The starting design is a 94-residue helical minibinder that lies against bacterial S-adenosylmethionine:tRNA ribosyltransferase-isomerase, mainly through its first and fifth helices.

Target sequence: MKLSEITFDVPGKLVAQYPIEKRDECRLMVVNRKERSYDEKIFKDVIDYLNEGDAIVVNDTRVFPARVFGVKEKTDAQVELLLLRQLEKTMWEVLVKPARKVRVGNRIQITEDLGCDVIDNTTSGGRVVRFDYNGADFFDLIGKVGKTPLPPYIKREAEEKDKTTYQTVYAKKNGAIAAPTAGLHFTEELLEKIKAKGVKIIPITLHVGLGTFRPIQVEDISRHSMDSEYYEVSPESAEEINEVKRNGGKIFAVGTTVVRALETIATVDKFVKANSGWTDKFIHPPYMFKIVDGLITNFHFSGSTLFLLTCAFASHDMMMEAYKMAIKKKYRFHSYGDAMLIV

Starting binder sequence: SEYLQDDLDILLKVLQHMYNNGSLSQLISKKQLEELKQKVTEIFNKIVSEAAGDKPVDYKKMREQMSKLVEDYVGNTEQGQFLAIVINFLFSEQ

Binder helix 1 runs along target residues K97 to K101 and reaches target T123 and S124. Helix 5 covers target P152, F213, P215 and F301, and its F89 nestles among target E80, L81, L82, L95, V96 and K97.

Every structure and outcome here is a computed prediction, with no experiment behind it. Each candidate adds binder substitutions to the working design, the best so far, and is compared with it.

## Candidate 1

With R to M at position 63, E to D at position 71 and T to V at position 77, predicted binding is essentially unchanged. The binder shifts, and position 63 in helix 4 trades its salt bridge with target E157 for packing on target P152. Binder V77 reaches target L306, while D71 stays peripheral. Gains and losses may cancel, and the starting design stays.

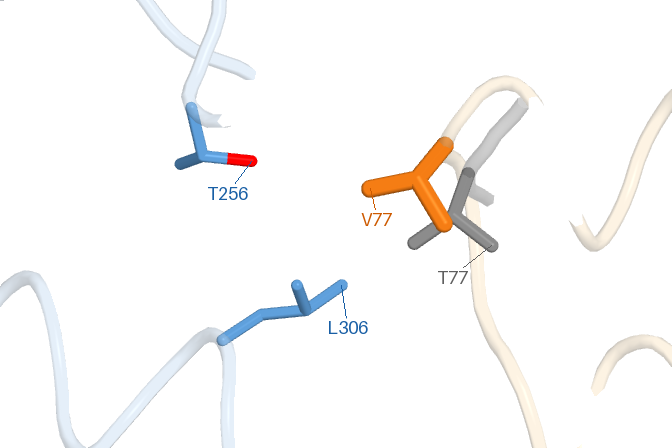
T to V at position 77 near target T256 and L306, with the old binder overlaid on the new pose, the old side chain gray, the new one orange and target residues blue. Only one of the repeated predictions is pictured each time, with dashes for its possible hydrogen bonds; some don't hold up in repeat predictions, and the text doesn't count them.

## Candidate 2

Predicted binding is improved by D to S at position 7 and G to Y at position 80. Glycine made no lasting contact from helix 5, whereas tyrosine packs on target P152 and hydrogen-bonds to its backbone. Binder S7 largely lets go of target K97. The added ring is a plausible cause, though it is not tested alone. This becomes the working design.

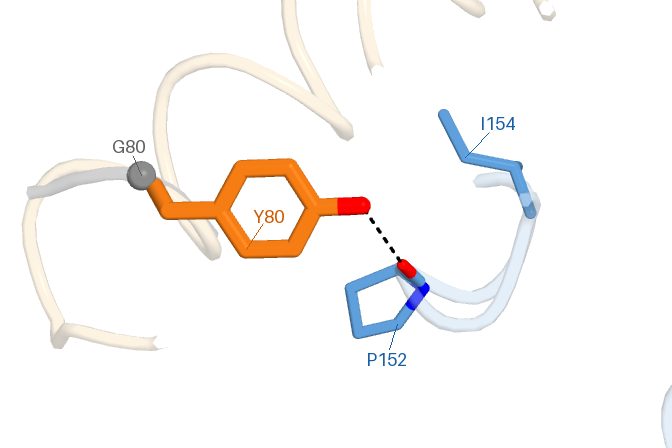
G to Y at position 80, overlaid on the new pose beside target P152 and I154.

## Candidate 3

Helix 5 takes Q to H at position 81, F to D at position 82 and L to H at position 90, and predicted binding is improved. In a shifted pose, binder H81 extends that position's packing from target P152 to Y153 and F301, rings that suit a flat side chain. Position 82 leaves hydrophobic target L84 and L210 to hydrogen-bond with the backbone of target F213. Binder H90 only grazes the target. All three carry forward, their separate contributions unknown.

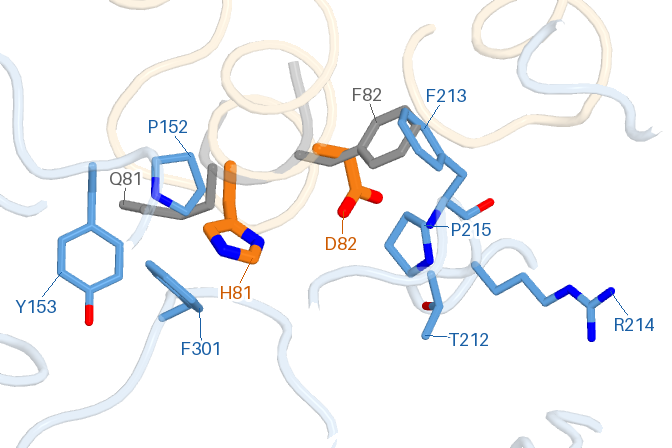
Q to H at position 81 and F to D at position 82, overlaid on the new pose near target P152, Y153, F213 and F301.

## Candidate 4

N to S at position 76 and F to M at position 89 leave predicted binding sharply reduced, with no reliable pose. Binder N76 had touched target V10 and hydrogen-bonded to target H334, which serine may be too short to reach. Flexible methionine may also fill the site around target L82 and L95 less well than a ring. Neither is kept.

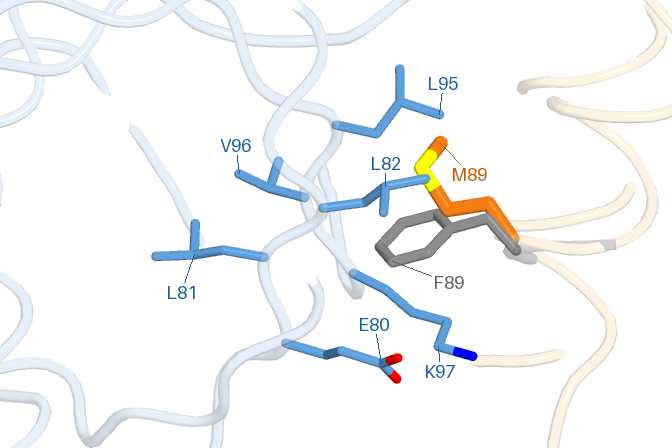
F to M at position 89, laid onto the earlier pose among target E80, L81, L82 and L95 to K97.

## Candidate 5

After S to K at position 23 and T to N at position 77, predicted binding is greatly reduced. Binder K23 in helix 2 packs on target P215 and Q217, which serine only brushed, and position 77 remains marginal. However, binder Q26, N76 and D82 lose hydrogen bonds to target I216, H334 and F213, respectively. The substitutions may unsettle their neighbors, and both are dropped.

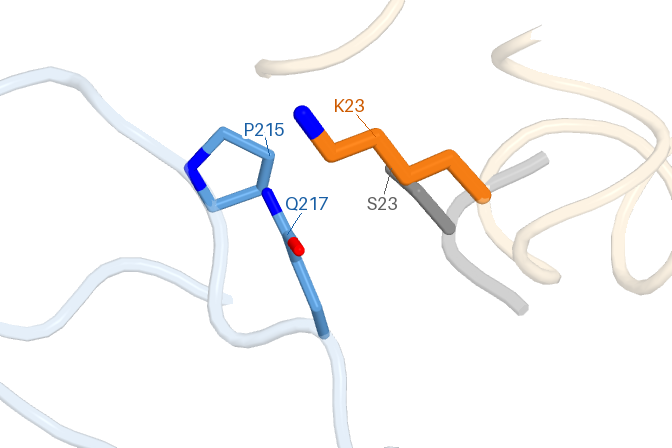
S to K at position 23 beside target P215 and Q217.

## Candidate 6

This candidate combines D to E at position 9, R to N at position 63 and F to Y at position 89. Predicted binding is severely reduced, and the model cannot place the binder with confidence. Position 9 had no stable contact, but asparagine cannot replace the salt bridge to target E157, and tyrosine brings a hydroxyl to a largely hydrophobic site. Either could contribute. The working design stands.

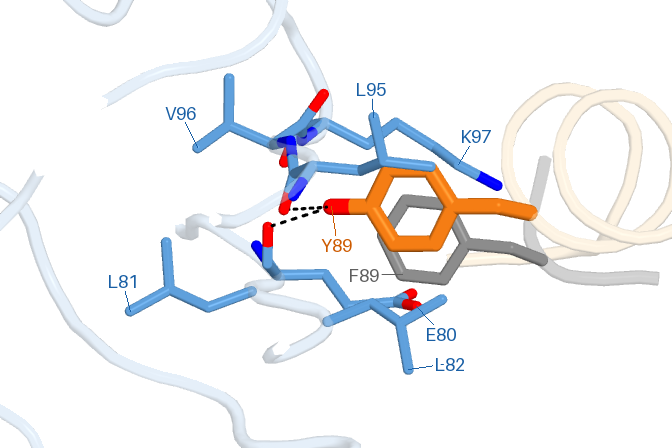
F to Y at position 89 with target E80, L81, L82 and L95 to K97.

## Candidate 7

Predicted binding is about unchanged with E to D at position 2 and Y to R at position 80. Neither acid at position 2 holds the target. Binder Y80 by now only skims target K155, and arginine puts a like charge near that lysine at no evident net cost. The tyrosine seems to matter little in this pose, but the candidate is not adopted.

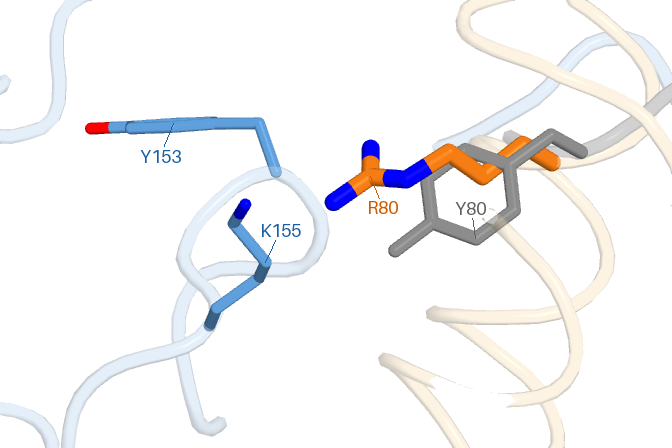
Y to R at position 80 near target Y153 and K155.

## Candidate 8

With Y to D at position 3, N to Y at position 76 and E to D at position 93, predicted binding is improved. Binder D3 keeps the contact with target P98 and adds salt bridges to target R100 and K101, matching that positive patch. In the loop before helix 5, Y76 gives up target V10 and H334 to pack on target G12, V15 and K155, hydrogen-bonding to the last. The backbone of binder D93 bonds to target R67. Any of these could help, and all are retained.

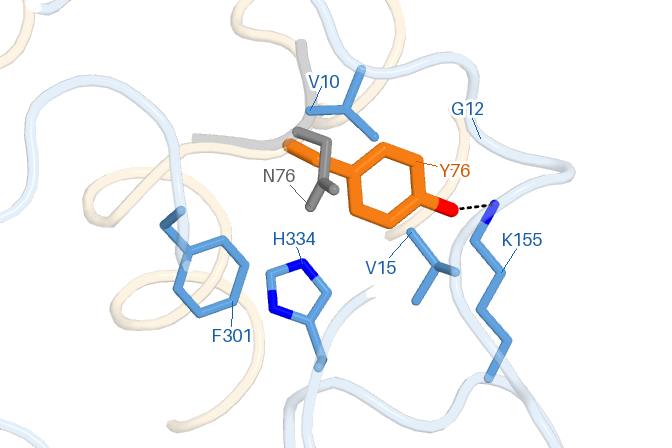
N to Y at position 76 among target V10, G12, V15, K155, F301 and H334.

## Candidate 9

Predicted binding is reduced by N to L at position 21 and D to V at position 82. Binder L21 gains packing on target Q217, and V82 rests on target F213 and P215. Valine, though, cannot make aspartate's hydrogen bond to the F213 backbone, and binder Q26 loses its bond to target I216. The added packing may not repay these losses, and the pair is set aside.

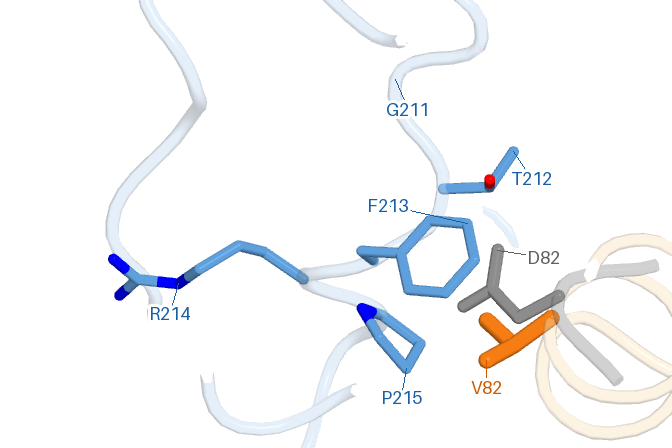
D to V at position 82 against target G211 to P215.

## Candidate 10

E to W at position 2, N to T at position 88 and F to Y at position 89 give strongly reduced predicted binding. Binder W2 packs around target K97 and P98 but forfeits the salt bridge that E2 now makes with target R100, and binder D3 loses target K101. Binder Y89 hydrogen-bonds to the backbone of target E80 but loses target L81, while position 88 still touches target L150. Weaker charge pairing and an altered ring fit are both plausible causes. Nothing is kept.

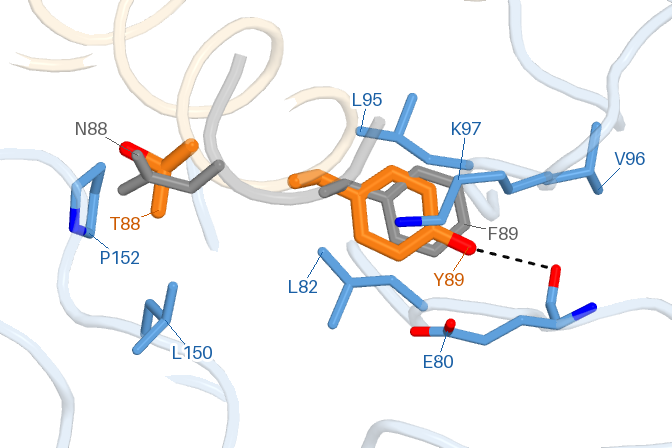
F to Y at position 89 and N to T at position 88 near target E80, L82, L95 to K97, L150 and P152.

## Candidate 11

Helix 1 receives D to E at position 3, D to E at position 6 and H to D at position 17, and predicted binding is reduced. Binder E6 keeps its backbone partners, target A99 and R100, and adds a salt bridge to R100. But E3 loses both of aspartate's salt bridges, and D17 loses histidine's packing and hydrogen bond with target T123. Side-chain length may matter as well as charge. The working design is left as it was.

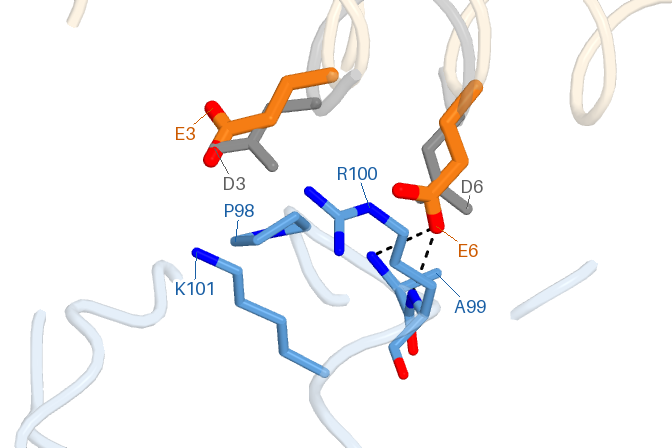
D to E at positions 3 and 6 along target P98 to K101.

## Candidate 12

For I to V at position 10 and E to P at position 78, predicted binding is improved. The smaller binder V10 withdraws from target A99 and G125. Binder P78 keeps glutamate's contacts with target F301 and S304 and adds P215 and G303. Proline is well tolerated at a helix start and may seat helix 5 snugly against these loops. Both substitutions join the working design.

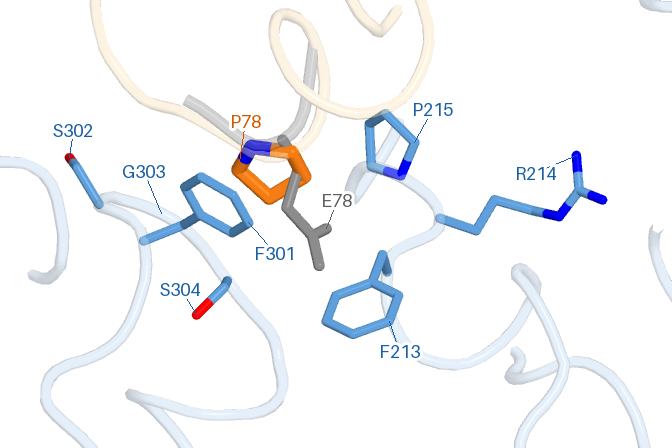
E to P at position 78 between target F213 to P215 and F301 to S304.

## Candidate 13

D to M at position 6, F to M at position 89 and H to S at position 90 leave predicted binding heavily reduced and the pose uncertain. Methionine cannot reproduce the hydrogen bonds and salt bridge that binder D6 makes at target A99 and R100. The rings at positions 89 and 90, both against target K97, disappear too. The loss cannot be pinned on one substitution, and all are discarded.

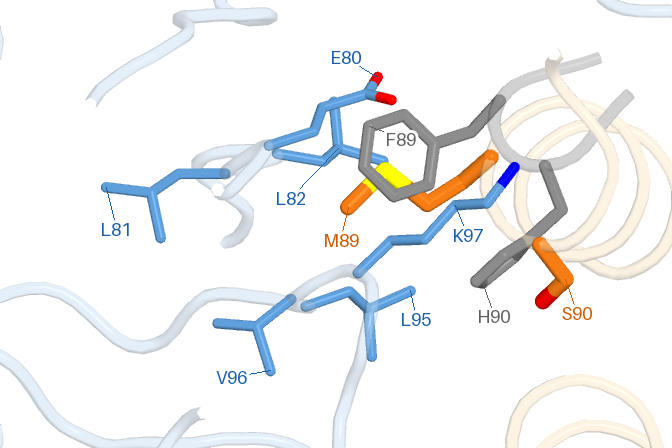
F to M at position 89 and H to S at position 90 with target E80, L81, L82 and L95 to K97.

## Candidate 14

With E to V at position 2, D to Q at position 82 and F to W at position 89, predicted binding is reduced by a wide margin. Binder V2 loses the salt bridge to target R100, and Q82 loosens from target P215. Binder W89 keeps all of phenylalanine's partners and adds target R67, so its contacts do not explain the drop. None carries forward.

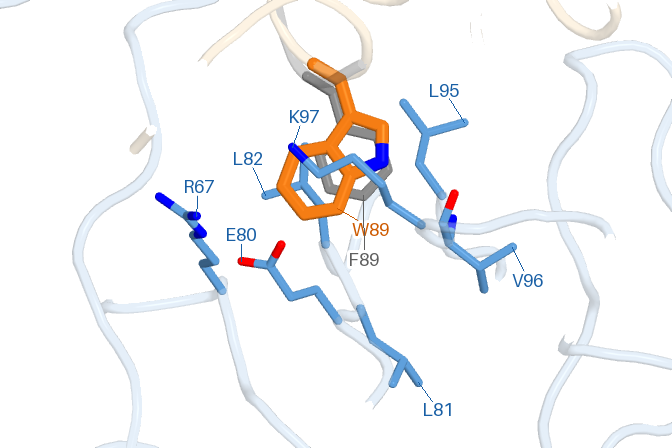
F to W at position 89 among target R67, E80, L81, L82 and L95 to K97.

## Candidate 15

Predicted binding is reduced with N to L at position 21 and P to V at position 78. Binder L21 slips off target Q217, and binder H17 loses its packing on target T123. Binder V78 gains target T212 and a backbone hydrogen bond with target S302, but loses target F301 and G303. Proline may fit better, although leucine at position 21 also accompanied an earlier decline. Both are dropped.

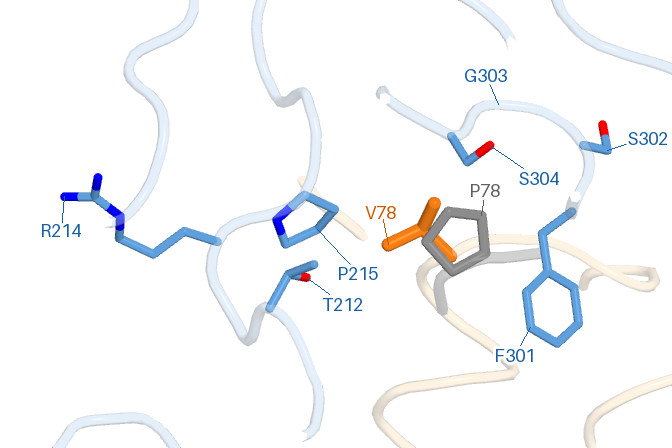
P to V at position 78 near target T212, P215 and F301 to S304.

## The resulting design

Candidate 12 is the best overall, carrying the substitutions of candidates 2, 3, 8 and 12. Its predicted binding is greatly improved over the start, and its interface is modelled with confidence.

Final binder sequence: SEDLQDSLDVLLKVLQHMYNNGSLSQLISKKQLEELKQKVTEIFNKIVSEAAGDKPVDYKKMREQMSKLVEDYVGYTPQYHDLAIVINFHFSDQ

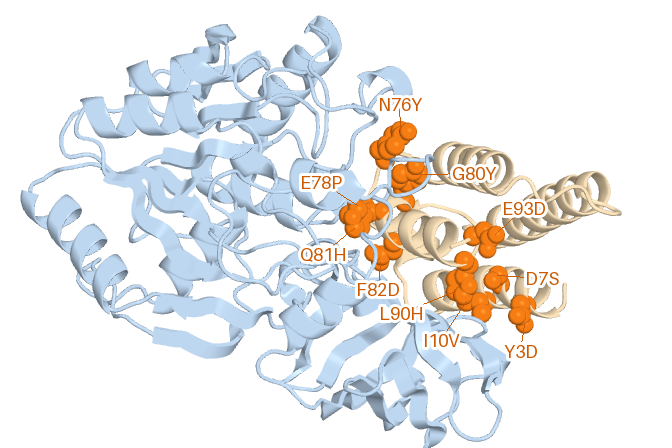
The whole final complex, with the target pale blue, the binder pale orange and side chains that differ from the start as orange spheres.

## What the predictions favor

The predictions favor acidic side chains at binder positions 2, 3 and 6, facing target R100 and K101, and phenylalanine at position 89 against target L82 and L95 to K97. Around the start of helix 5 they favor rings: binder Y76 on target G12, V15 and F301, P78 between target P215 and F301, and H81 on target P152, F213 and F301. Binder H17 on target T123, R63 paired with target E157 and D82 beside target P215 support these contacts, while position 80 appears tolerant.

They argue most consistently against replacing binder F89, since every candidate with methionine, tyrosine or tryptophan there has much lower predicted binding. They also discourage removing the helix 1 acids, placing leucine at position 21 and trading polar bonds for extra packing. Each preference is inferred from substitutions made in combination.